The binder covers a mostly helical surface of tubulin-specific chaperone A from Micromonospora, where charged and polar side chains mingle with greasy ones and a loop runs nearby. Every structure here is computed, and every binding outcome is inferred from those structures without measurement.

The target: MDSDSEVETLSPEEQAVQDRLLRAREKVSTIQMALNRVEHLLNPDNPYTPAMNTPTVRALLAEVGPGDTAEERRDAMLKLQEKLTLATKEYKAALKEAEEFSS

The starting design, a 78-residue minibinder: SSFLEFLIEMLEIAIKYADLKGYKMAKSNYKNEKKILLEDIAKGYISKEAAKKVRALMKKIEKLMKEFEEKMKKLAGQ

Folding the sequences together gives this model.
Amino acid sequence: MDSDSEVETLSPEEQAVQDRLLRAREKVSTIQMALNRVEHLLNPDNPYTPAMNTPTVRALLAEVGPGDTAEERRDAMLKLQEKLTLATKEYKAALKEAEEFSS
Amino acid sequence: SSFLEFLIEMLEIAIKYADLKGYKMAKSNYKNEKKILLEDIAKGYISKEAAKKVRALMKKIEKLMKEFEEKMKKLAGQ
């Protein structure tokens, strides 16, 4: 069980922002890895895509369901692109909030 | 190529916010991807035209990595 134990010098508010940053970095990376996998499924001539076979990437691929048809794969790609846009926005927001603690 | 473009955006964000942890993640992902893409180019799995675009994106990434490191050096040195 990973509690939100404080780093020695961080307040609970600072620790929460740092935790959100960590999760946001991981989320954008996970979504991009899933997107690269679907792009390769749509066109095998796309350059190598480094899809990591982690439980998190597999779960995301199962959620968006690229299937076996081009239409299903394109639909999954659009879902992942939308998720990536939102996750990137969340990441930038967490960075801005963290910057305010450092200024 | 799509992944390299993503890494460019992540490096630009890291530069803007001086995000060392985000930079380290992008740098690690780039090193792994570069190794794979260079092997694929050498094996002929990537067309000459696509390889040219890939190399241009790699050059931009390496320039951004240098920019980040110089920014952090300035921040540390005042």
């Amino acid at each position: 069980m990973d509690s939100d134990s404080e780093v020695e010098t961080l307040s609970p508010e600072e620790q929460a922002v740092q935790d959100r940053l960590l999760r946001a970095r991981e989320k954008v990376s996970t979504i991009q890895m899933a997107l690269n996998r679907v792009e390769h499924l749509l066109n095998p001539d796309n350059p190598y895509t480094p899809a990591m076979n982690t439980p998190t990437v597999r779960a995301l691929l199962a959620e968006v369901g690229p299937g076996d048809t081009a239409e299903e794969r394109r639909d999954a790609m659009l879902k992942l692109q939308e998720k990536l846009t939102l996750a990137t926005k969340e990441y930038k927001a967490a960075l801005k909030e963290a910057e305010e603690f450092s200024s | 190529s799509s992944f390299l473009e993503f890494l460019i955006e992540m490096l630009e964000i890291a530069i803007k916010y001086a995000d060392l942890k985000g930079y380290k993640m992008a740098k690690s992902n780039y090193k792994n991807e570069k190794k794979i893409l260079l092997e694929d180019i050498a094996k002929g799995y990537i067309s000459k035209e696509a390889a040219k675009k890939v190399r241009a994106l790699m050059k931009k990434i390496e320039k951004l990595m240098k920019e980040f490191e110089e920014k952090m050096k300035k921040l540390a040195g005042q």

Initially, the binder's first helix lays F3 on the target's Q32, F6 on V28, S29 and Q32, and M10, I13 and Y17 along Y91, K92 and L95. Binder D19, K21 and M25 gather around target R25. Each candidate is compared with the incumbent, the best design so far. Substitutions always refer to the binder.

The opening candidate combines F3→E and G22→M. F3 rests on the target's Q32, while G22, in the second helix, grazes R25 and Y91. Once both are in the sequence, predicted affinity is lower. The variant has no reliable placement on the target. Lost aromatic packing or crowding at position 22 could be responsible.

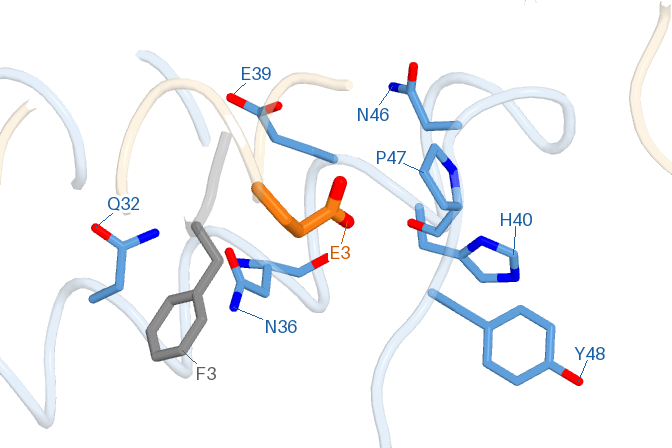
F3→E near target Q32, N36 and E39, with the old side chain gray, the new one orange and target residues blue. Throughout, dashed lines are the polar contacts of just the one model drawn; the text follows the consensus of the predictions, so the two can differ.

Next is D19→G. This loop aspartate forms a salt bridge with the target's R25, hydrogen-bonds to Y91 and lies against L95. Given glycine, the binder is predicted to bind worse. Its position becomes uncertain, plausibly because glycine has no side chain to supply those interactions.

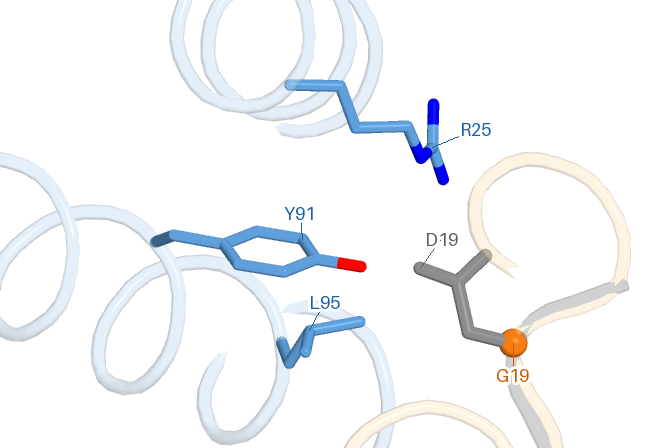
D19→G overlaid on the incumbent's pose, with target R25, Y91 and L95.

E33→Q neutralizes a second-helix residue that brushes the target's P50. It leaves a weaker predicted binder with no dependable pose. So faint a contact does not explain the loss.

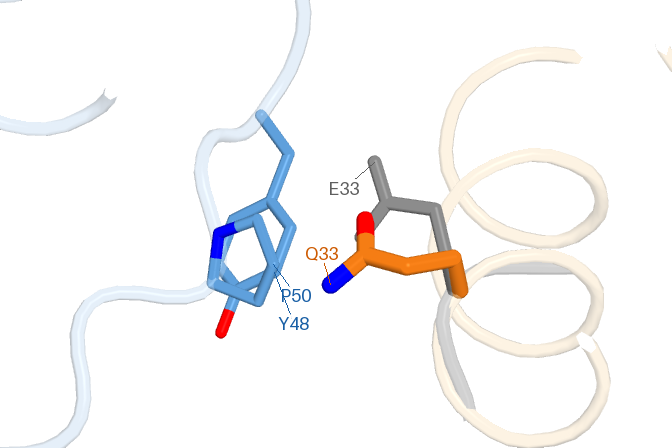
E33→Q overlaid on the incumbent's pose, near target Y48 and P50.

S1→D changes the first residue, which has no consistent target contact. This variant is expected to bind more weakly than the incumbent, and its placement is unresolved. The contacts offer no clear cause.

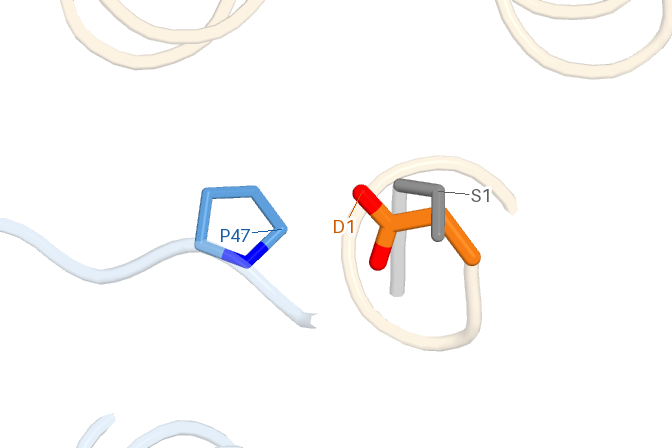
S1→D near target P47.

D19→E lengthens the acid that meets the target's R25, Y91 and L95. With glutamate there, computed affinity falls, and no convincing pose emerges. Charge alone seems insufficient: an extra methylene may carry the carboxylate out of register with its partners.

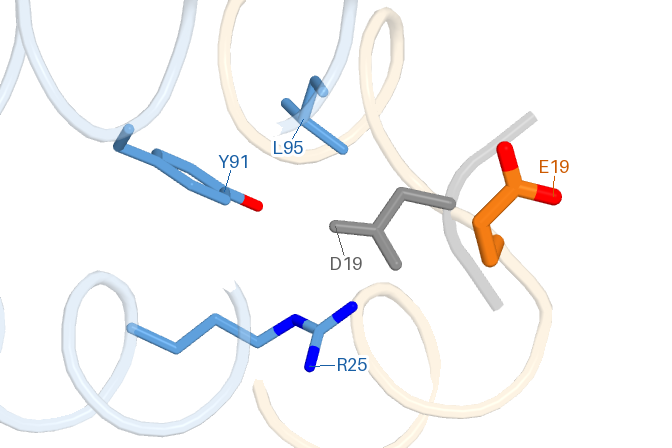
D19→E overlaid on the incumbent's pose, with target R25, Y91 and L95.

I13→Q comes paired with D40→Q. I13 sits against the target's Y91 and K92, whereas D40, in the second helix, makes no lasting contact. Given both, the binder is predicted to bind worse and cannot be placed confidently. A polar amide may suit the tyrosine ring and lysine stem less well than isoleucine does, though neither substitution is tested alone.

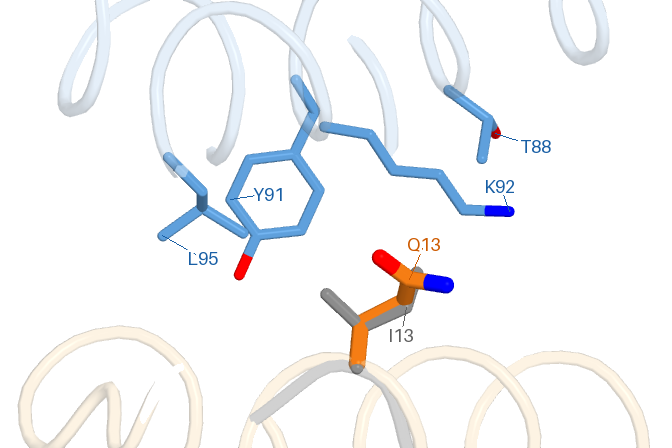
I13→Q overlaid on the incumbent's pose, with target Y91, K92 and L95.

Y17→R and L37→E introduce charges where the binder leans on the target's L95 and skims P47, respectively. Together they leave a weaker binder in the prediction, with an uncertain pose. Arginine might be unwelcome near the target's K92 and K96, but glutamate beside proline could also contribute.

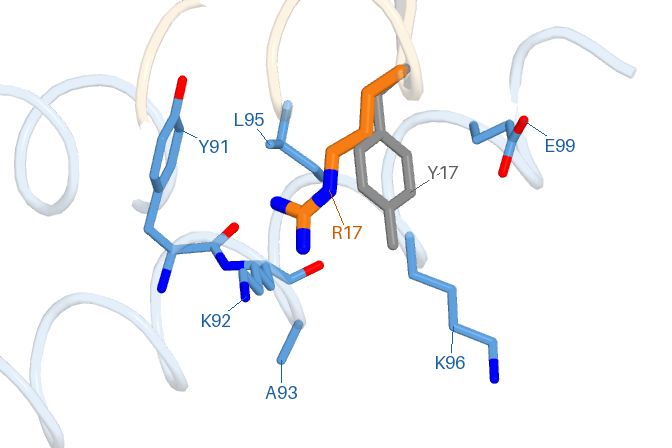
Y17→R overlaid on the incumbent's pose, near target K92, L95 and K96.

Another candidate joins S2→D to F3→K. S2 lightly touches the target's Q32, N36 and E39, and F3 covers Q32. This variant is a weaker predicted binder than the incumbent, without a trustworthy pose. Repulsion between aspartate and E39 is one possible cause, and losing the ring is another.

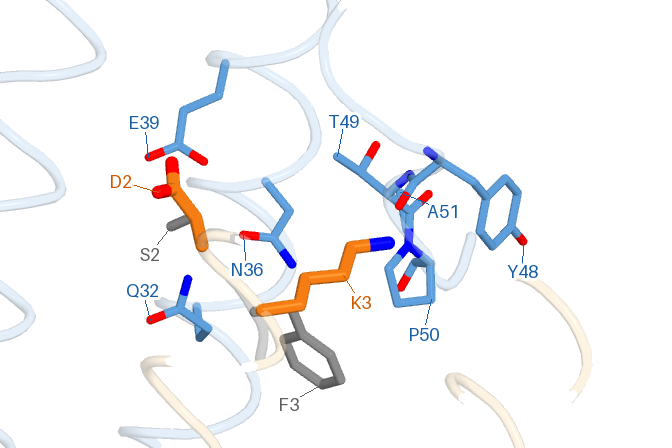
S2→D and F3→K overlaid on the incumbent's pose, near target Q32, N36 and E39.

E9→R reverses a first-helix charge that just reaches the target's T88 and K92. Once it is in the sequence, expected affinity is lower and the binder's placement is unclear. Glutamate may offer K92 a loose attraction that arginine turns into repulsion.

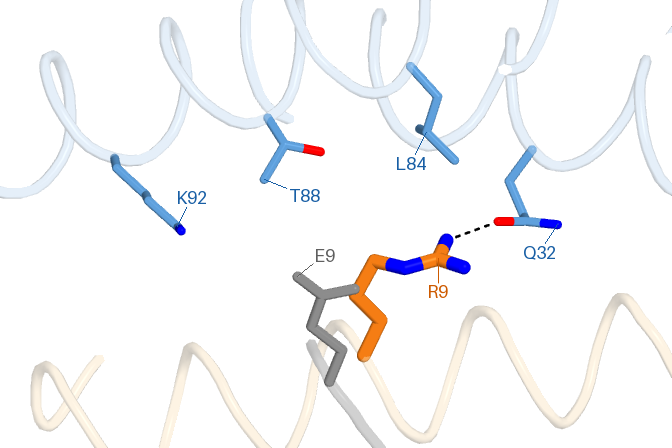
E9→R with target T88 and K92.

S1→V and F3→M alter the largely free first residue and the ring on the target's Q32. With these, the binder is predicted to bind far better, and the candidate becomes the incumbent. V1 makes a backbone hydrogen bond to the target's E39, and M3 spreads across Q32, M33 and N36. Flexible methionine may follow this surface more closely than a rigid ring, although the gain belongs to the pair.

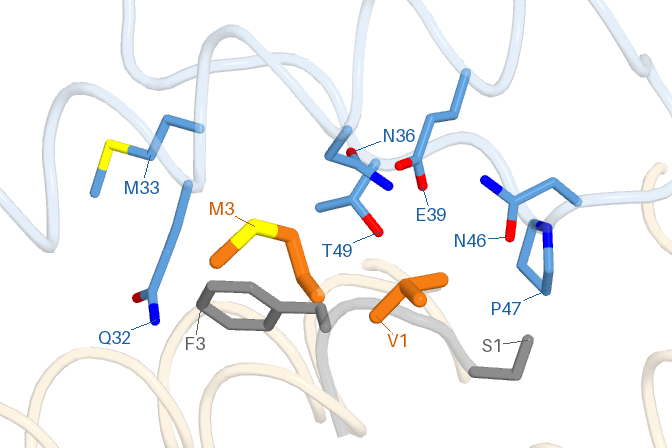
S1→V and F3→M with target Q32, M33, N36 and E39.

On that background, M3→Q replaces the methionine lying over the target's Q32, M33 and N36, while Y17→F removes the hydroxyl from the ring on L95. The combination leaves a much weaker predicted binder, lacking a reliable pose. Glutamine is similar in length to methionine but more polar, so it may pack less well. This candidate cannot separate that effect from the missing hydroxyl.

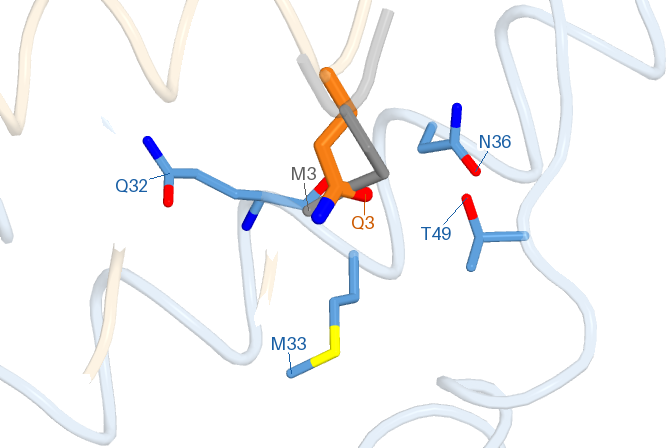
M3→Q with target Q32, M33 and N36.

E9→D shortens an acid that now grazes the target's Q32 and T88. The variant is modelled as far weaker than the incumbent, and its position is unresolved. Those slight contacts hardly account for it. Since both arginine and aspartate lose here, glutamate may contribute charge, reach and helix stability together.

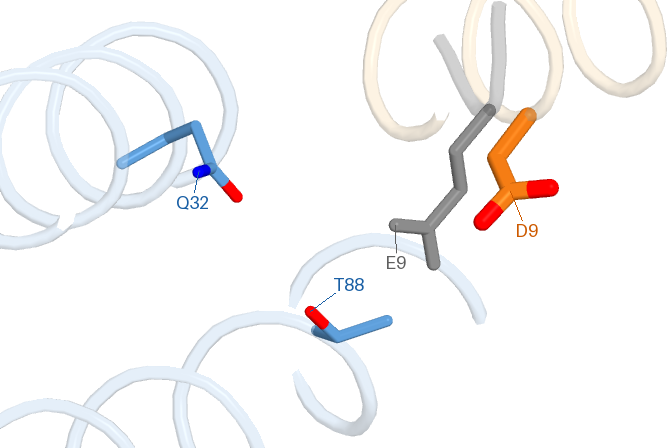
E9→D with target Q32 and T88.

D40→G removes a side chain that, in this incumbent, brushes the target's Y48. Once glycine is in place, predicted affinity is higher, and the substitution is carried forward. G40 has no persistent target contact, so no new interaction there explains the gain. Shedding an acid near the target's loop, which holds D45, might help.

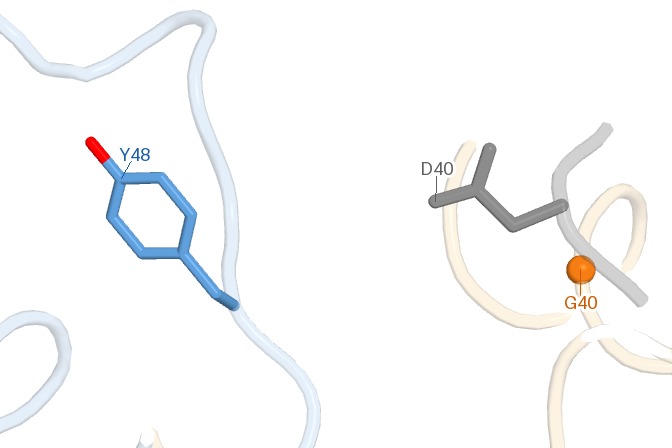
D40→G near target Y48.

Y17→F is now tried alone, changing the ring that rests on the target's L95. Given this substitution, the binder is expected to bind far worse, and no confident placement results. The hydroxyl appears to matter, although it has no identified hydrogen bond to the target. It may suit the charged surroundings of K96 and E99, or support the binder's own fold. This substitution could also have been enough to cause the loss when paired with M3→Q.

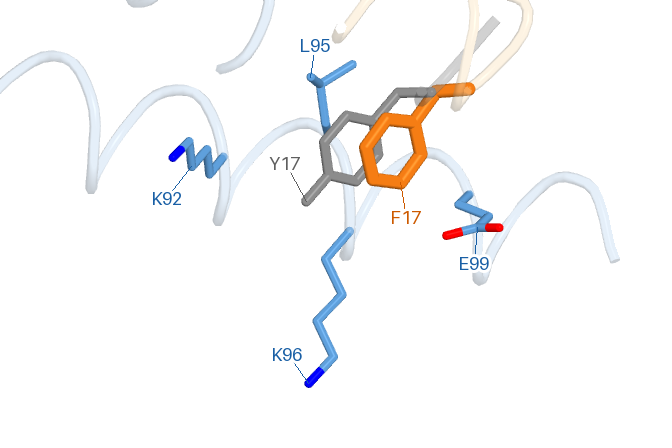
Y17→F with target K92, L95, K96 and E99.

V1→S restores the original first residue, replacing a valine whose backbone hydrogen-bonds to the target's E39. It leaves a much stronger predicted binder, the new incumbent. S1 nestles against the target's N46 and makes a backbone hydrogen bond to it, S2 takes over the backbone bond to E39, and Y17 gains contact with K96. A small polar residue may let the terminus settle against the loop. Valine is thus dispensable here, which hints that methionine drove the earlier joint gain.

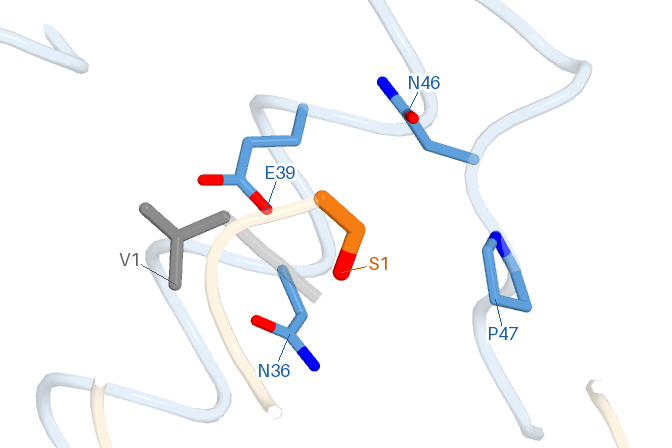
V1→S with target N36, E39, N46 and P47.

D19→S is combined with Y45→F. D19 still engages the target's R25, Y91 and L95, while the binder's loop residue Y45 only skirts target D45. This variant is expected to be far weaker than the incumbent and has no dependable pose. Losing the salt bridge would fit the other results at position 19, but Y45→F may share the blame.

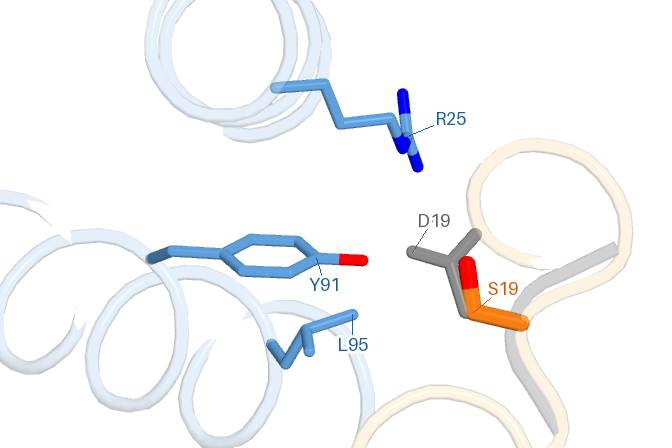
D19→S overlaid on the incumbent's pose, with target R25, Y91 and L95.

The best design overall is the one produced by V1→S: SSMLEFLIEMLEIAIKYADLKGYKMAKSNYKNEKKILLEGIAKGYISKEAAKKVRALMKKIEKLMKEFEEKMKKLAGQ

It differs from the start only by F3→M and D40→G, yet is predicted to bind far better, with a confidently modelled interface.

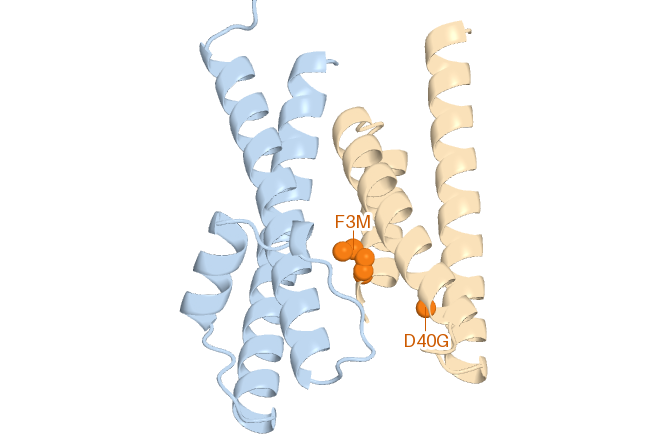
The final complex, with the target pale blue, the binder pale orange and side chains that differ from the start as orange spheres.

For this target, the predictions favor a hydrophobic stripe on the binder's first helix: M3 on target Q32 and N36, F6 on V28, Q32 and L84, M10 on Y91, I13 on Y91 and K92, and Y17 on L95 and K96. Beyond it, they favor aspartate specifically at position 19, linking target R25 and Y91. Serines at positions 1 and 2 meet the target's N46, E39 and Q32. From the second helix, K21 and M25 rest on target R25, while I36 and L37 cover P47. Several of these, including F6 and M10, are never varied, so their support is only structural.

The predictions also favor glutamate at position 9 and glycine over aspartate at 40. They argue against removing the Y17 hydroxyl, resizing D19, neutralizing E33, or placing aspartate or valine at position 1, though aspartate there is tested only in the starting design. Charged or amide side chains in the stripe look risky too, but that evidence comes entirely from paired substitutions.